Client: The target is a bacterial FHA domain-containing protein: MIAFFTMGSGPAQSAPKPTPVTITATYDFSTFPDVIGTFTTSGALTISGDSTMHVDLNANGIRAHCVVTLIASDGTIIIHQECQFGSPTPEGRWEIVSGTGAYVNLKGNGSLLMPDDQEAMTGVIY

The starting binder is a nanobody: QVQLVESGGGLVQPGRSLRLSCAASGYIDVIVYGAWYRQAPGKQRELVASIVFERRKTYADSVKGRFTISRDNGKNTVYLQMNSLKPEDTAVYYCNVNTGDYWGQGTQVTVSS

Where do they meet?

Consultant: Mostly on target loops, around F29 to P33, N58 to I62, F85 and M114 to D117, plus L57 on a strand. Numbering is sequential along each chain, without an antibody scheme. All structures and outcomes here are computed, not measured.

Client: I'll compare each nanobody mutant with the baseline, the best design so far. In CDR1, V32 packs against target L57 and F85; in CDR3, Y102 grazes target A59. Do V32Y and Y102W raise, lower or preserve predicted binding?

Consultant: They lower it sharply, leaving no reliable pose. Both add bulk, and tyrosine may overfill the valine's space.

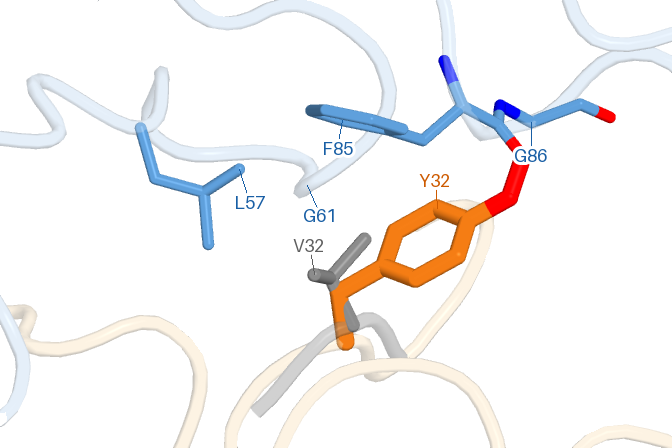
V32Y near target L57 and F85, with the old side chain gray, the new one orange and target residues blue. Here and below, any dashes link polar atoms that lie close in one sampled model; a bond that most other predictions lack is treated as absent in the text.

Client: V52 in CDR2 rests on target F29 and F32. N98 in CDR3 touches target L57 and hydrogen-bonds to A59's backbone. With V52L and N98M, is predicted binding up, down or flat?

Consultant: Far down, with no dependable placement. Methionine lacks asparagine's amide, so that backbone bond is a plausible casualty.

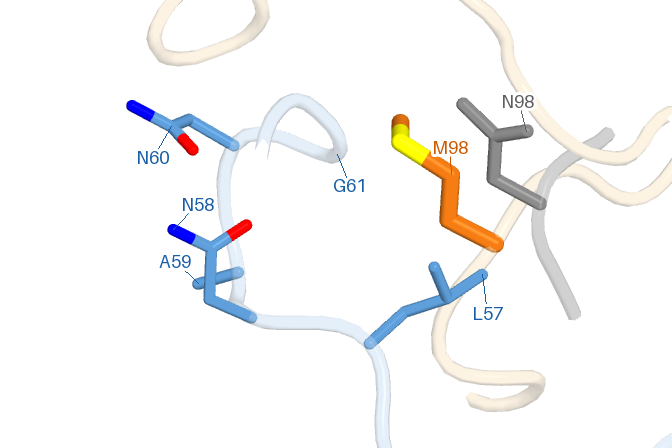
N98M beside target L57 through G61.

Client: I28 in CDR1 brushes target A59 and N60, while F53 in CDR2 packs against target F85 and M114. Do I28Y and F53Y enhance modelled binding?

Consultant: No, they greatly reduce it, and the pose is uncertain. A hydroxyl may suit that greasy patch poorly, or position 28 may lack room for a ring.

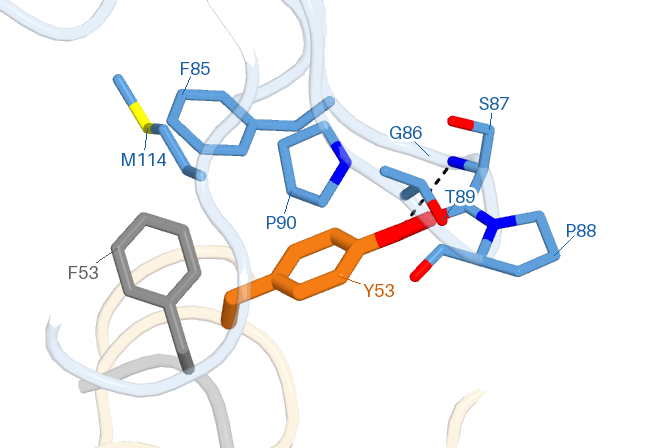
F53Y near target F85, P90 and M114.

Client: Take I28L and V32T, at the light contact with target A59 and N60 and the packing against L57 and F85. Is the prediction gain, loss or neutral?

Consultant: Neutral, so the baseline stays. L28 still only grazes the target. Threonine, shaped like valine, keeps the packing and hydrogen-bonds to target G61's backbone. Nanobody D29 and V30 add packing on target N60 and I62, respectively, without clear benefit.

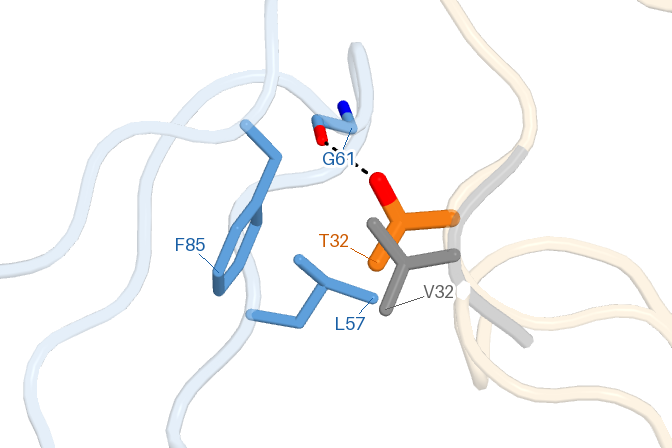
V32T with target L57, G61 and F85.

Client: I28M alters that same light contact, and N98V replaces the residue bonded to target A59. Is this mutant predicted to be stronger or weaker?

Consultant: Much weaker, without a credible pose. Valine's side chain cannot hydrogen-bond, which may be the trouble.

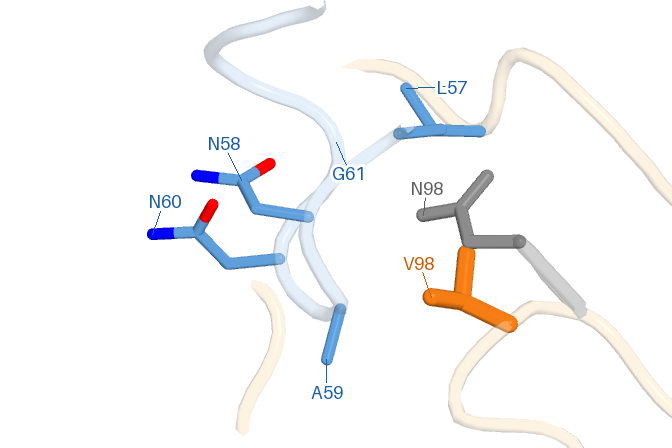
N98V laid onto the earlier design's pose, beside target L57 through G61.

Client: D29 in CDR1 bonds to target N60 through both backbone and side chain, and touches I62. R56 in CDR2 packs on target F29 and D117, forming a salt bridge with the latter. Are D29P and R56K predicted to be favourable or unfavourable?

Consultant: Very unfavourable; no clear pose emerges. Lysine keeps the charge, but proline removes a backbone NH and restricts the loop, possibly disrupting the pairing with N60.

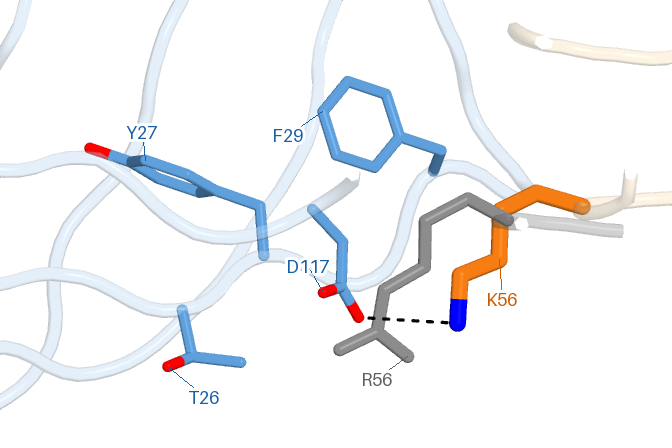
R56K near target F29 and D117.

Client: Like D29, nanobody V30 pairs with target N60's backbone, and it also touches G61. What do D29F and V30P do to predicted binding?

Consultant: They lower it greatly, and the complex cannot be placed reliably. Losing aspartate's polar group and stiffening the backbone could each upset this pairing.

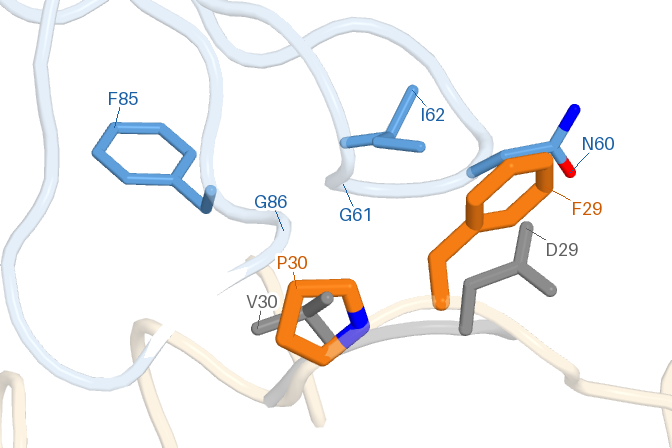
D29F and V30P near target N60, G61 and I62.

Client: Y33 in CDR1 lies against target F32, and R55 in CDR2 forms a salt bridge with target D116. Which way does the prediction move with Y33E and R55K?

Consultant: Down. E33 still touches F32, but K55 has no lasting target contact. The lost salt bridge and a charge against an aromatic ring probably both cost something.

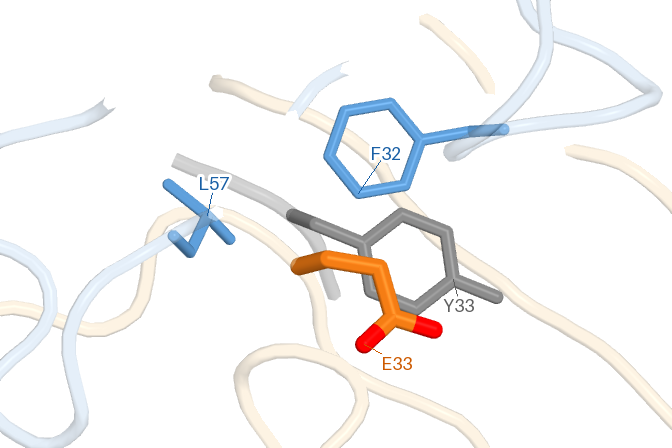
Y33E with target F32 and L57.

Client: T58 in CDR2 touches target S30, and N98 holds target A59's backbone. Do T58S and N98F enhance predicted binding?

Consultant: No, it falls steeply, with no trustworthy pose. Serine only drops a methyl, so I suspect the bulky phenylalanine, which cannot replace the hydrogen bond.

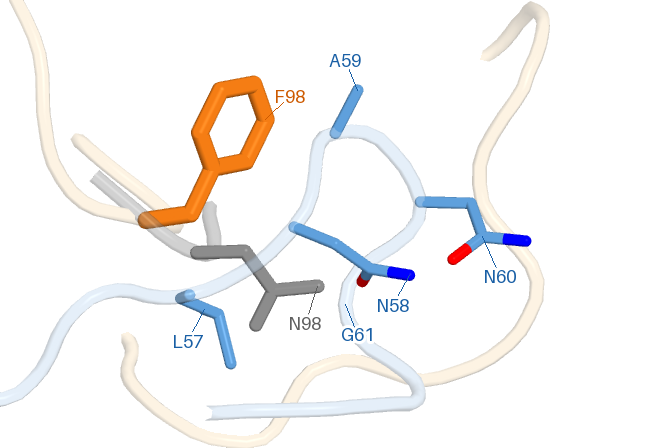
N98F beside target L57 through G61.

Client: How would you label the prediction for V52M with N98V, changing the contacts with target F29 and F32 and with L57 and A59?

Consultant: A large loss, with the placement unresolved. N98V has now fared badly with different partners, which points toward it without clearing methionine.

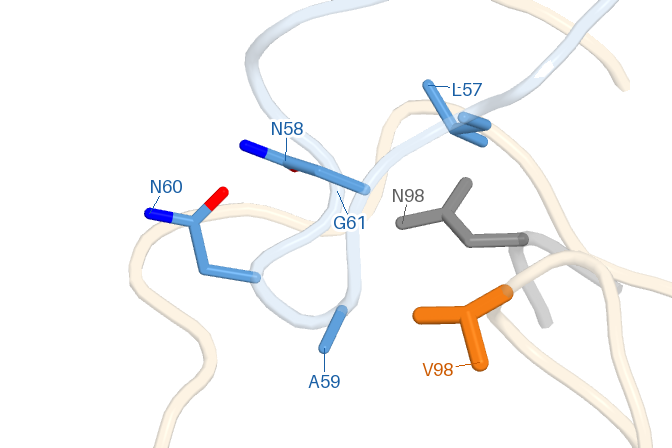
N98V near target L57, A59 and N60.

Client: V32I changes the residue against target L57 and F85, and E54T changes a CDR2 residue with no persistent contact. Is the mutant expected to bind more strongly or more weakly?

Consultant: More weakly. I32 keeps the same neighbours and T54 stays free, so the contacts don't explain it. Position 32 may be tight for an extra carbon.

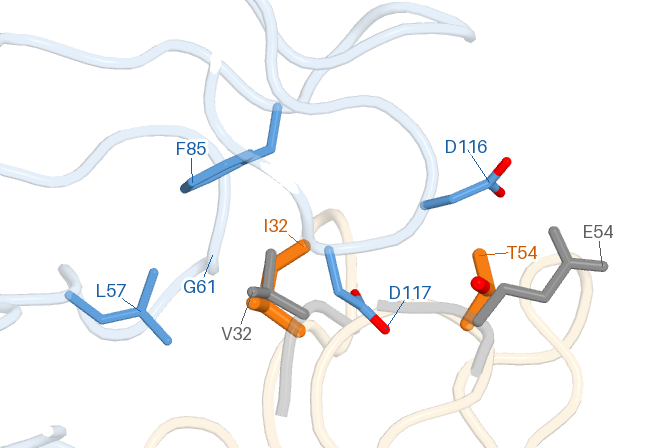
V32I and E54T with target L57, F85, D116 and D117.

Client: In CDR3, N98 bonds to target A59 and T99 packs on target F32. Do N98H and T99Y look favourable in the model?

Consultant: Strongly unfavourable, with no convincing pose. Histidine can hydrogen-bond, but perhaps not with asparagine's geometry, and the added rings may crowd the loop.

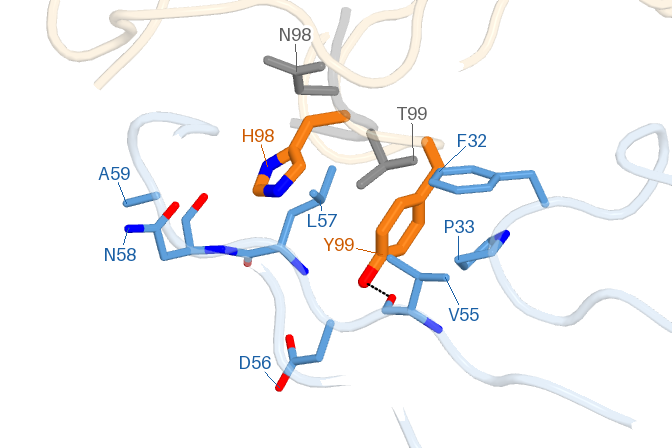
N98H and T99Y near target F32, P33, L57 and A59.

Client: V30 meets target N60 and G61, while E54 has no steady partner. Do V30I and E54Y raise, lower or preserve predicted binding?

Consultant: They roughly preserve it, and neither is kept. I30 retains its contacts and reaches target I62, Y54 meets target P90, and nanobody D29 packs on N60. Extra contact need not mean a better design.

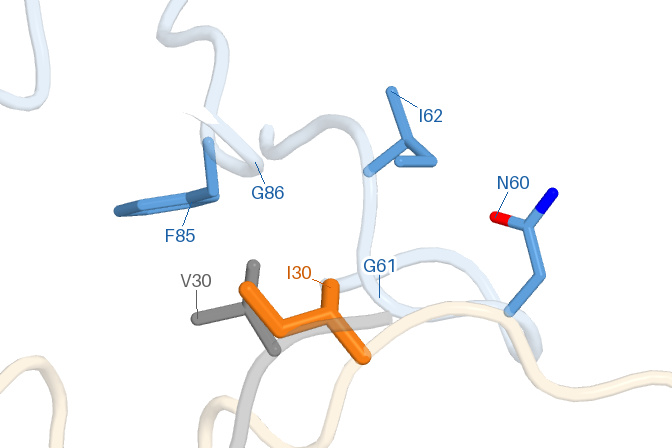
V30I with target N60, G61 and I62.

Client: Y27 in CDR1 packs against and hydrogen-bonds to target N60, and V30 lies on target G61. With Y27D and V30N, is the prediction up, down or flat?

Consultant: Up, and this becomes the baseline. N30 keeps the backbone pairing with N60 and adds a hydrogen bond to G61's backbone. D27 only skims target A59 and N60, and nanobody D29 loses its side-chain bond to N60. An amide probably suits glycine's exposed backbone, though the mutations' shares are unknown.

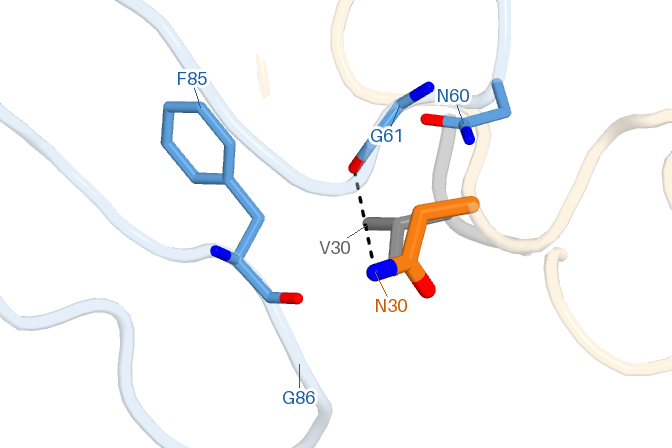
V30N with target N60, G61 and F85.

Client: In this baseline, V32 touches target L57, G61 and F85. R56 touches target F29 and D117 and bonds to the backbones of D116 and Q118. Do V32Y and R56K enhance predicted binding?

Consultant: No, they reduce it heavily, leaving the pose undetermined. Each appeared in an earlier poor mutant, so either could be responsible; crowding at 32 is plausible.

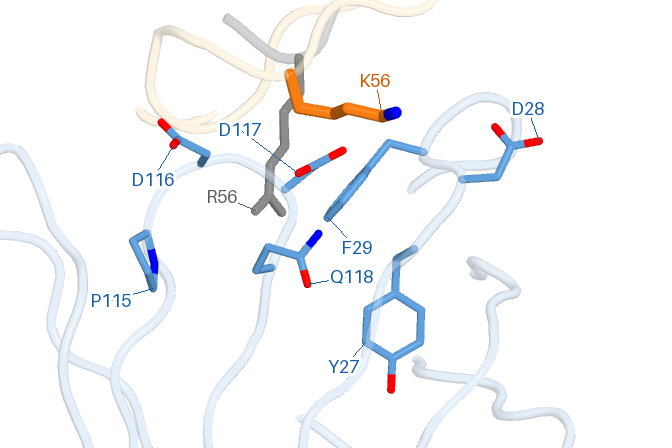
R56K near target F29, D116, D117 and Q118.

Client: V52 still lies on target F29 and F32, and N98 packs on target L57 and A59 while keeping its bond. Are V52I and N98H a predicted gain, loss or neutral?

Consultant: A large loss, without a reliable pose. Even isoleucine, a conservative partner, leaves histidine faring badly, suggesting that polarity alone is insufficient at 98.

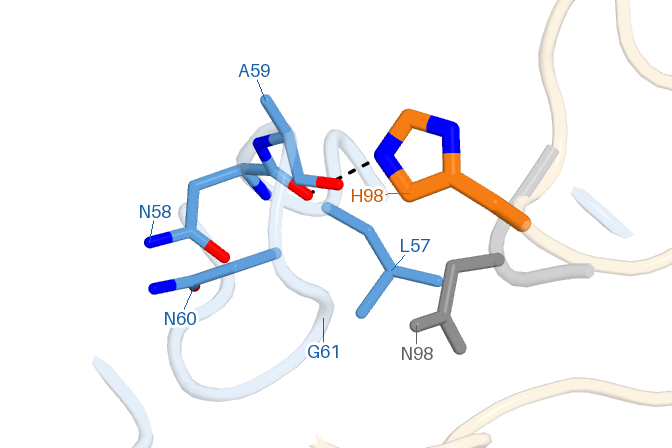
N98H beside target L57 through G61.

Client: R56S replaces the arginine spanning target F29 and D116 to Q118. G100T changes a CDR3 glycine with no regular contact. Stronger or weaker than the baseline, as modelled?

Consultant: Stronger, and both carry forward. S56 keeps only the F29 contact, while T100 packs on target A59. Nanobody F53 gains target F29 and D116, and T99 gains target P33. Serine may let CDR2 settle closer while threonine fills a gap, but neither is tested alone.

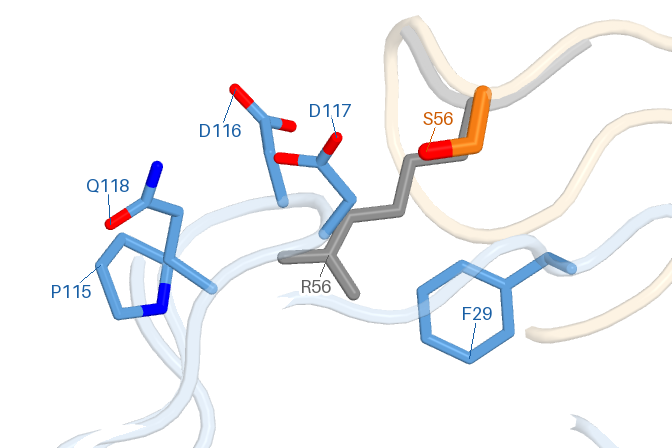
R56S with target F29, D116 and D117.

Client: E54 now grazes target D116, and T58 touches target S30. Are E54S and T58R expected to be favourable or unfavourable?

Consultant: Unfavourable. S54 has no stable contact, and R58 still just packs on S30. The contacts explain little, though the new charge finds no partner.

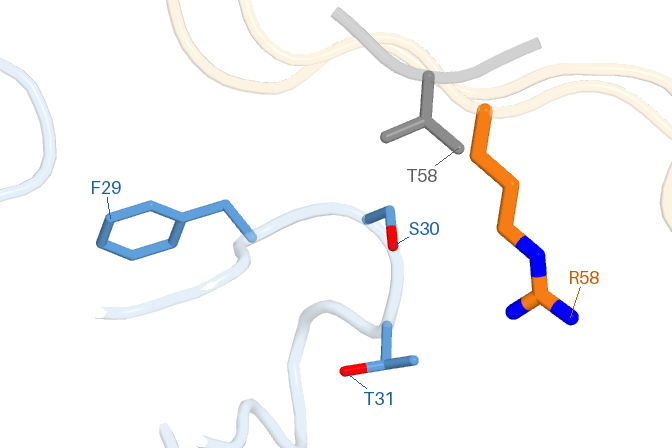
T58R near target F29, S30 and T31.

Client: V52A and N98S shrink the residues against target F29 and F32 and against L57 and A59. What happens to predicted binding?

Consultant: It drops sharply, with no dependable pose. Alanine may leave a gap by the rings, and serine may not reach A59's backbone.

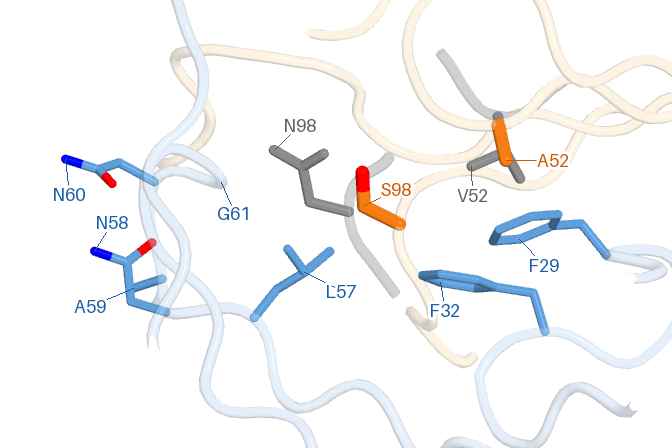
N98S and V52A with target F29, F32, L57 and A59.

Client: Which design comes out best overall?

Consultant: The one carrying Y27D, V30N, R56S and G100T: QVQLVESGGGLVQPGRSLRLSCAASGDIDNIVYGAWYRQAPGKQRELVASIVFERSKTYADSVKGRFTISRDNGKNTVYLQMNSLKPEDTAVYYCNVNTTDYWGQGTQVTVSS

It is predicted to bind far better than the start, with moderate confidence in the modelled interface.

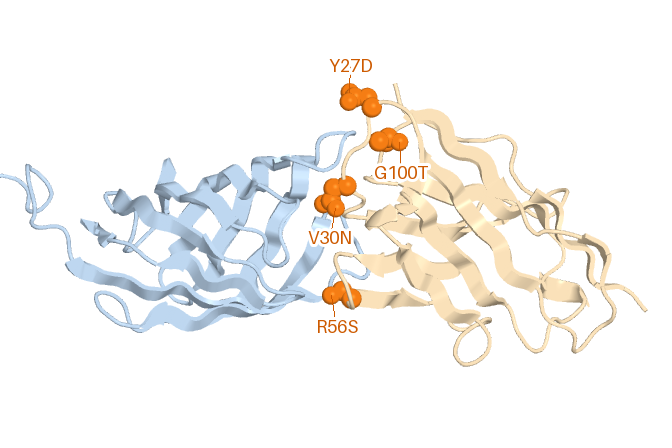
The final complex, with the target pale blue, the nanobody pale orange and changed side chains as orange spheres.

Client: What does this target want from a binder?

Consultant: The predictions favour hydrogen bonds to the backbone of target A59 to G61. Nanobody positions 29 and 30 pair with N60, and asparagines at 30 and 98 bond to G61 and A59. Every mutant replacing N98 fares far worse, although each carries another mutation too.

They also favour closely fitted packing: nanobody V32 against target L57 and F85, Y33 and T99 against F32, V52 against F29 and F32, and F53 among F29, F85, P90 and M114. Small side chains suit the best design at 56, 58 and 100, against target F29, S30 and A59. Nanobody R55 keeps its salt bridge with target D116, whereas the arginine at 56 appears dispensable.

With the caution that mutations come in pairs, the predictions argue against proline at nanobody 29 or 30, anything larger than valine at 32, resizing V52, a charge at 33, lysine at 55 or 56, and giving up N98.